# Mutations at the interface between a nanobody and O13800

The nanobody covers a surface of the target, UniProt O13800, made of a strand and its neighbouring helices and loops. All structures and mutational effects described here come from computation, not experiment.

Target sequence: MNQVTQFSGNSANLMLYWILKSYYSRFDRIMWIDTLGTFNPAALPLPCLEKTMLVRSFDAQGLKDAVDELESNLKSSEDQAYALCIDSFSNPIGLLMAQGNISFAHAFMMTLGRKCRILTRKFRLAVYLSTSLVYIKQLHLSKPALGNSWPFCLDHSYILEDQQHNKCLVHCNQSRKDLLGCSQLFLLLKGSFTHEYLTIDFYNGTPVSVSSKLHVSPSLYHSSTLNSPS

Starting nanobody: DVQLVESGGGLVQPGGSLRLSCAASGRTFSSYAVGWFRQAPGKEREFIGAISGSGGSTYYAVSEKGRFTISRDNSKNTLYLQMNSLRPEDTAVYYCAAKEYFTAVFYSDYDYWGQGTLVTVSS

Here is the predicted structure of the unmutated complex.
């Protein structure tokens, strides 16, 4: 709770549903910011939906306005626990960058990311973000979008690698704080941090089980060096 | 100040659709966040959703499971609620409401309210 966690990859939004399905009882309120128009209410139990506010925002300003609205809610109800899910954070930022002023888009993104992190320190707030991956040809690897400065706004970053048969590998990409930081998601999902990778089984876009499985993807080994706890 | 008048309510069969309108009068409609609520007989008033002044963000209580869509047309000073796949339990008086600043309280602290429009879903 009180942390900013990023999931990157094509299946990243399914991890957001899994987190809420598993842990909605820990939160009094949930805000889901849907920037793609793809929110699926069938993926969550009714008690979770009853405490969820869906925000549909398709540009960066709408994303900022929704976070500002959340801040106002947190200030008026400081003893309540909140979850913020943003699916996807990278899409509206990418659209802003495509408008041509990259420096403005970068400053906007970093200001918003820092605000999210500050809110998790001031209030009982957990923030879960989904972002895309980008392939870096010169390095022959994929890494989370939004560039080299963005990880400074995150406490944890995980990369989801799609597998056959509705499975997904979860790789820890970043932990800022300690030897156990990369295993915090594994702790939540499995109750153990001895495994570097988790396999999550999905049924109709809903996570149904978590197992420990060691799989190694060459494209992901190199993407974790920015966020290694060394 | 803003004054709000709902319209478009009436009798509709289950599975049907209905669009409610809320006409606003007063200065600077675009500076208000506006929302829809409903109250069924014997029940508490229920938040449905809201839309920012610019119309760039819409907010929904997800219990209706995506059947309702909120929009606004600032050139006509009008808020809309599109309701699809209506069911008898959607029978209620529907209210529009406005608040001068977009604040954090998802279902309360609206400053201005319409008189309501009755929607009846019955075969």
């Amino acid at each position: 709770m009180n942390q900013v966690t990023q999931f990157s990859g094509n299946s990243a939004n399914l991890m957001l549903y899994w987190i809420l399905k598993s842990y909605y009882s820990r939160f009094d309120r949930i805000m889901w910011i849907d920037t793609l128009g793809t929110f699926n209410p069938a993926a969550l139990p009714l008690p979770c939906l009853e405490k969820t506010m869906l925000v549909r925002s398709f540009d960066a300003q709408g994303l900022k306005d929704a976070v500002d609205e959340l801040e106002s809610n947190l200030k008026s109800s400081e003893d309540q626990a909140y979850a913020l899910c943003i699916d996807s954070f990278s899409n509206p930022i990418g659209l802003l960058m495509a408008q041509g002023n990259i420096s403005f888009a970068h400053a906007f993104m970093m200001t918003l990311g820092r605000k999210c992190r500050i809110l998790t320190r001031k209030f009982r707030l957990a923030v879960y973000l989904s972002t895309s991956l980008v392939y870096i040809k010169q390095l022959h690897l994929s890494k989370p979008a939004l560039g080299n400065s963005w990880p400074f706004c995150l406490d944890h970053s995980y990369i989801l690698e799609d597998q056959q048969h509705n499975k997904c590998l979860v790789h820890c990409n970043q932990s800022r704080k300690d030897l156990l930081g990369c295993s915090q998601l594994f702790l939540l999902l499995k109750g153990s941090f001895t495994h570097e990778y988790l396999t999550i089984d999905f049924y109709n876009g809903t996570p149904v089980s978590v197992s420990s499985k060691l799989h190694v993807s060459p494209s992901l080994y190199h993407s974790s060096t920015l966020n290694s706890p060394s | 100040d803003v004054q709000l008048v709902e319209s478009g309510g009436g009798l509709v069969q289950p599975g049907g659709s209905l669009r409610l309108s809320c006409a606003a009068s007063g200065r600077t409609f675009s500076s208000y966040a506006v929302g829809w609520f409903r109250q069924a007989p014997g029940k508490e008033r229920e938040f449905i959703g809201a839309i920012s002044g610019s119309g760039g963000s819409t907010y929904y209580a997800v219990s209706e499971k995506g059947r309702f869509t909120i929009s606004r047309d600032n050139s006509k000073n009008t808020l809309y609620l599109q309701m699809n796949s209506l069911r008898p339990e959607d029978t209620a008086v529907y209210y529009c409401a406005a608040k001068e600043y977009f604040t954090a309280v998802f279902y309360s602290d609206y400053d201005y309210w319409g008189q309501g429009t009755l929607v009846t879903v019955s075969s």

Numbering is sequential along each chain, with no antibody scheme. Initially, binder T58 and Y60 pair backbone to backbone with target R56 and L54, while binder F47, Y59 and F106 gather around target M53. Each variant is compared with the parent sequence, the best design so far.

## 1. Positions 52 and 58

CDR2 receives S to T at position 52 and T to E at position 58. S52 has no lasting target contact, and T58 makes a backbone hydrogen bond with target R56. With these mutations in place, predicted binding is far stronger, and both are kept. E58 retains that bond and adds a salt bridge to target R56. Since T52 stays out of contact, charge pairing is the likelier cause, though neither mutation is tested alone.

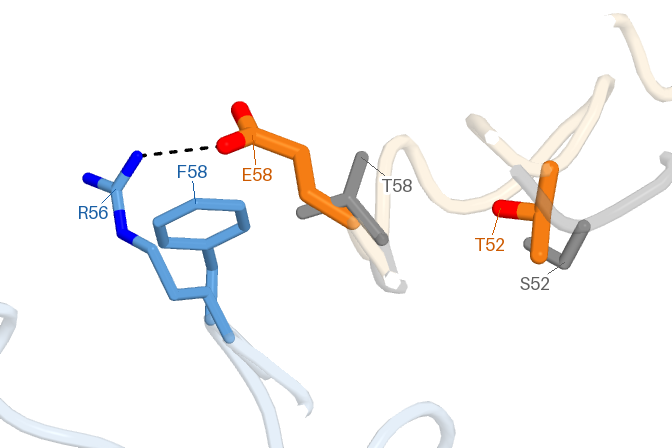
T to E at position 58 and S to T at position 52, with old side chains gray, new ones orange, and target R56 and F58 blue. Only one of the repeated predictions is pictured each time, with dashes for its possible hydrogen bonds; the text follows the consensus of the predictions, so the two can differ.

## 2. Positions 53, 62 and 65

G to S at position 53 in CDR2 joins two framework mutations, V to L at position 62 and K to Y at position 65. G53 makes no steady contact, V62 lies against target L49, T52, M53 and L54, and K65 against target L46 and L49. The result is a tighter predicted binder and becomes the parent sequence. L62 reaches target F39 while giving up M53 and a backbone bond to T52. Y65 meets target P41, and S53 remains unengaged. Better hydrophobic packing may explain the joint gain.

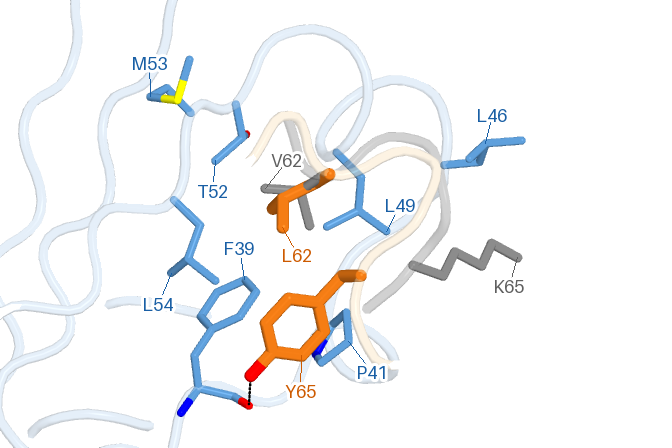
V to L at position 62 and K to Y at position 65, with target F39, P41 and L49.

## 3. Positions 57, 103 and 105

S to T at position 57 in CDR2 accompanies T to R at position 103 and V to M at position 105 in CDR3. Binder S57 and T103 hydrogen-bond to target S57 and S72 respectively, and V105 contacts target M53 and E69. The set seems not to matter for predicted binding and is dropped. M105 additionally reaches target M31 and N73, without net benefit.

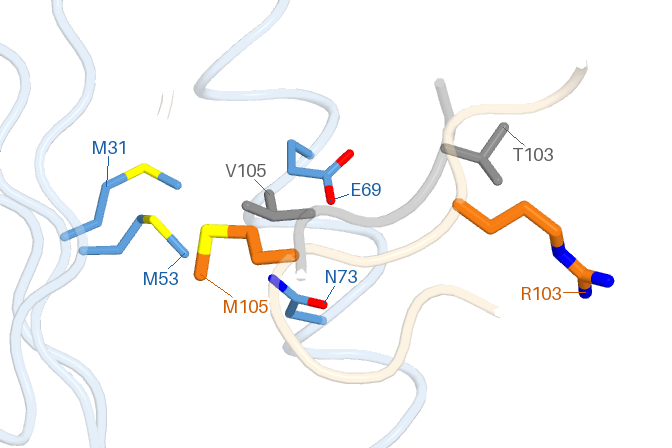
V to M at position 105 and T to R at position 103, with target M31, M53, E69 and N73.

## 4. Positions 59, 65, 102 and 103

This variant combines Y to F at position 59, Y to K at position 65, F to S at position 102 and T to R at position 103. Y59, in CDR2, rests on target M53, V55 and E69. Y65 touches target P41, F102 grazes target E69, and T103 bonds to target S72. Predicted affinity is similar, so the parent sequence stays. F59 keeps the same partners, and new CDR2 hydrogen bonds may offset those CDR3 loses to target E69.

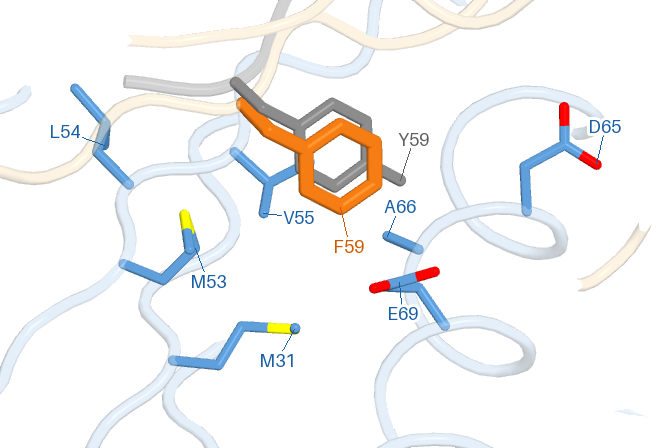
Y to F at position 59, with target M53, V55 and E69.

## 5. Positions 56, 57, 59, 65 and 102

The mutations are G to S at position 56, S to T at position 57, Y to F at position 59, Y to K at position 65 and F to S at position 102. G56, in CDR2, skims target R56, S57 and F58; the others start as described above. With all five in place, modelled binding is about the same, and none is kept. S56 gains a backbone bond to target F58 while T57 loses the hydrogen bond to target S57, a possible trade-off.

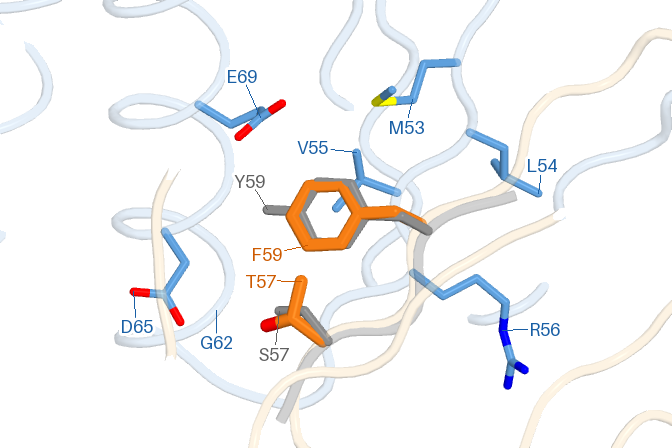
Y to F at position 59 and S to T at position 57, with target M53, V55, G62 and E69.

## 6. Positions 99, 103 and 105

CDR3 takes K to R at position 99, T to R at position 103 and V to I at position 105. K99 has no stable contact, whereas T103 and V105 make backbone hydrogen bonds to target S72 and E69 respectively. The resulting nanobody is predicted to bind slightly more tightly and is carried forward. Both bonds disappear, leaving I105 against target E69, R103 just brushing it and R99 unengaged. These contacts do not explain the gain.

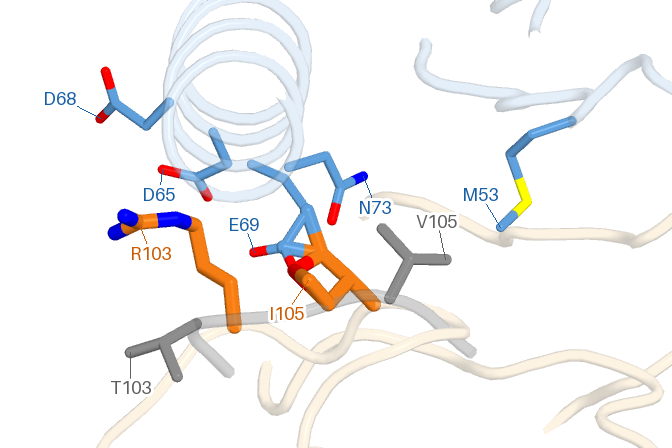
V to I at position 105 and T to R at position 103, with target M53 and E69.

## 7. Positions 56 and 103

G to N at position 56 and R to N at position 103 replace residues that lightly touch target R56 to F58 and target E69, respectively. The pair appears neutral for predicted binding and is set aside. N56 hydrogen-bonds to target D59 and the F58 backbone, while N103 loses contact, so opposing effects may cancel.

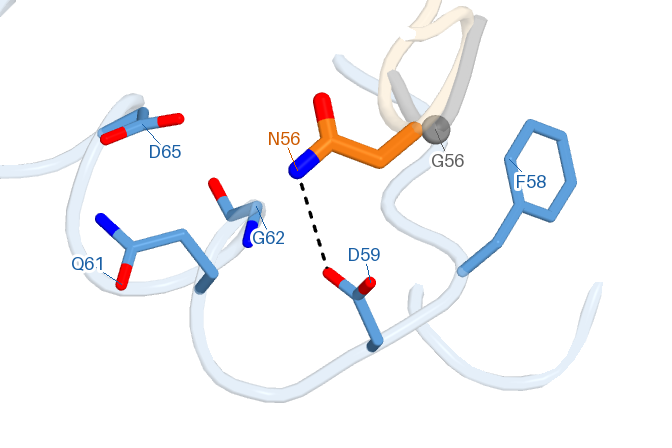
G to N at position 56, with target F58 and D59.

## 8. Positions 56, 102 and 105

G to N at position 56 now comes with F to T at position 102 and I to L at position 105. G56 makes only glancing contact, F102 none that persists, and I105 leans on target E69. Computed affinity is similar, and the parent sequence stands. N56 again bonds to target F58 and D59. L105 exchanges packing for a backbone bond to target E69, and the CDR3 mutations may mask a small benefit.

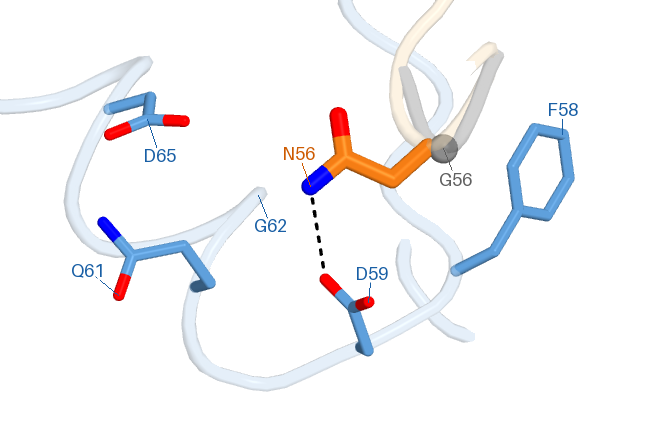
G to N at position 56, with target F58, D59 and Q61.

## 9. Positions 56, 57 and 101

Here G to S at position 56 and S to T at position 57 join Y to G at position 101 in CDR3. G56 grazes the target, binder S57 bonds to target S57, and Y101 has no regular partner. With these mutations, expected binding barely changes, and they are discarded. T57 keeps its bond, S56 still only grazes, and G101 makes no steady contact, consistent with little net effect.

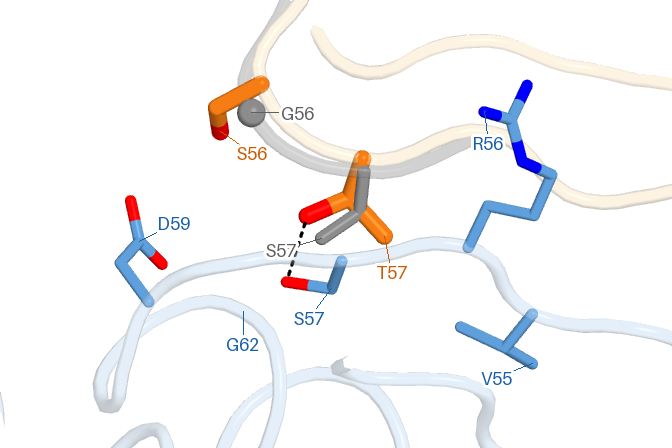
S to T at position 57 and G to S at position 56, with target R56, S57 and D59.

## 10. Positions 57 and 59

S to T at position 57 is paired with Y to F at position 59. The serine bonds to target S57, and the tyrosine covers target M53, V55, A66 and E69. This gives a looser predicted binder, which is not kept. F59 retains its partners, but T57 loses the hydrogen bond and binder D109 approaches the like-charged target E69. Either could contribute.

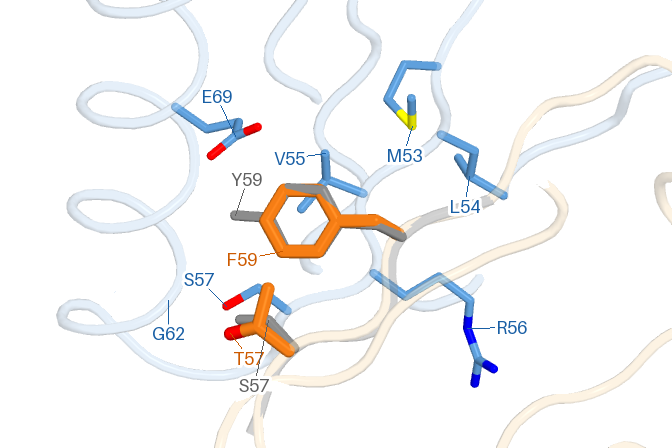
Y to F at position 59 and S to T at position 57, with target V55, S57, G62 and E69.

## 11. Position 56

G to N at position 56 is made alone, replacing the glycine that skims target R56 to F58. It seems to help predicted binding slightly and enters the parent sequence. N56 pairs with the backbone of target F58 and both bonds to and lies against target D59, while binder E58 settles on target F58. Extended backbone pairing plausibly gives a small benefit, obscured by the accompanying mutations in variants 7 and 8.

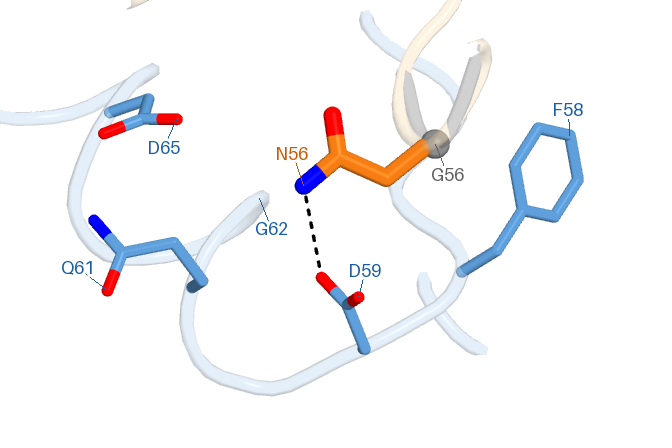
G to N at position 56, with target F58, D59 and G62.

## 12. Position 59

Y to F at position 59 removes the hydroxyl from a ring resting on target M53, V55 and E69. Predicted affinity is lower, so tyrosine stays. F59 keeps those contacts and adds target A66, but binder N56 loses its bond to target D59, and binder Y60 its packing against target L54. The hydroxyl may help seat this segment, although other mutations apparently compensate in variants 4 and 5.

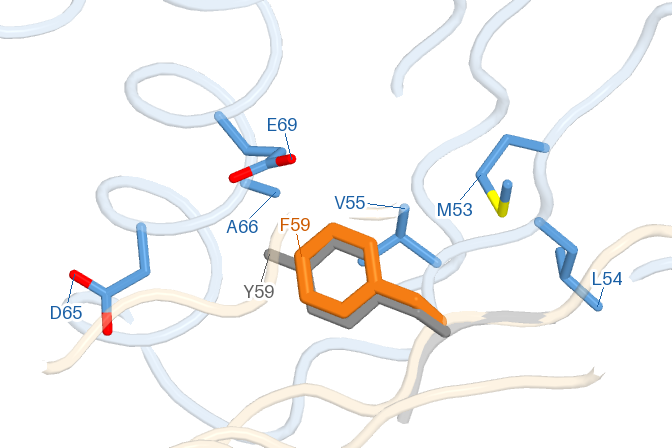
Y to F at position 59, with target M53, V55, A66 and E69.

## 13. Position 57

S to T at position 57 adds a methyl group to the residue that bonds to target S57. With threonine in place, modelled binding is weaker, and serine is retained. That bond survives, but binder N56 loses its backbone bond to target F58, and binder E58 its packing there. The branched side chain may disturb its neighbours, a cost not evident in variants 3, 5 and 9, which lack N56.

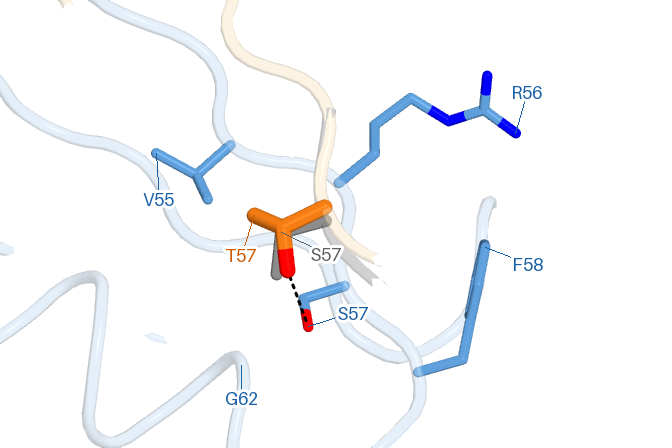
S to T at position 57, with target S57 and F58.

## 14. Position 56

N to K at position 56 replaces the residue bonded to target F58 and D59. The variant is predicted to bind about as tightly as the parent sequence, which stays. K56 forms a salt bridge with target D59, perhaps compensating for the lost backbone pairing.

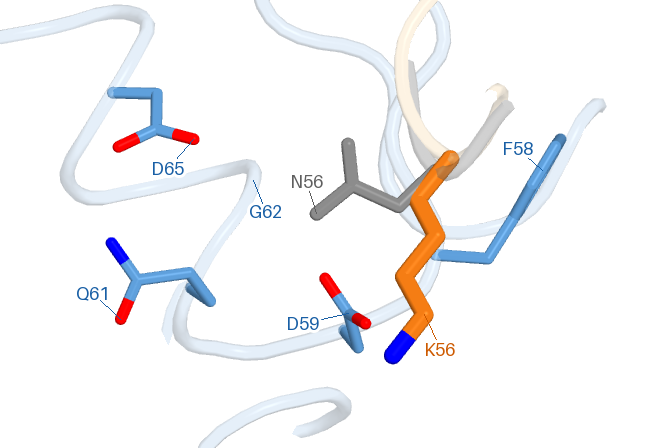
N to K at position 56, with target F58 and D59.

## 15. Positions 59 and 104

Y to F at position 59 is combined with A to L at position 104 in CDR3. Y59 sits on target M53, V55 and E69, and A104 just reaches target E69. The combination seems to hurt predicted binding and is dropped. L104 meets target S72 and N73, but binder Y60 again loses packing against target L54. As in variant 12, the missing hydroxyl may be responsible.

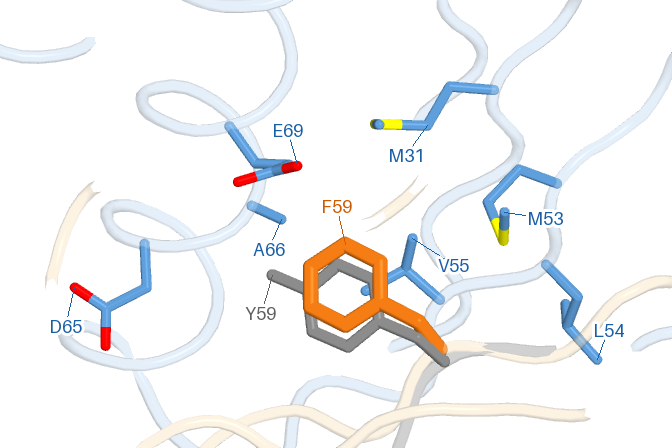
Y to F at position 59, with target M53, L54, V55 and E69.

## What the predictions favor

The best design is variant 11, which includes the mutations of variants 1, 2 and 6 and is predicted to bind far better than the start.

Final sequence: DVQLVESGGGLVQPGGSLRLSCAASGRTFSSYAVGWFRQAPGKEREFIGAITSSGNSEYYALSEYGRFTISRDNSKNTLYLQMNSLRPEDTAVYYCAAREYFRAIFYSDYDYWGQGTLVTVSS

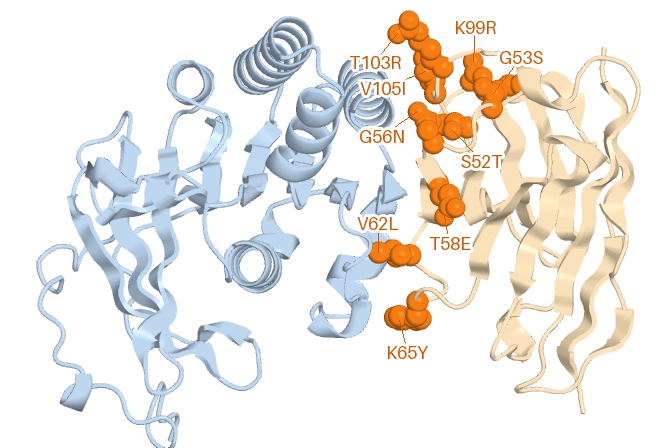
The final complex, with the target pale blue, the binder pale orange and side chains that differ from the start as orange spheres.

The predictions favor a binder whose positions 56, 58, 60 and 62 pair with the backbone of target F58, R56, L54 and T52. The largest gain accompanies an acidic side chain at position 58, opposite target R56. Another accompanies leucine at 62, in the hydrophobic patch around target F39 and L49, together with tyrosine at 65. Position 56 suits asparagine or lysine, either of which engages target D59.

Position 57 is best left as serine and position 59 as tyrosine. Threonine and phenylalanine look conservative there, yet each alone weakens predicted binding. CDR3, near target E69 and N73, tolerates varied side chains, but extra contacts there bring no clear predicted advantage.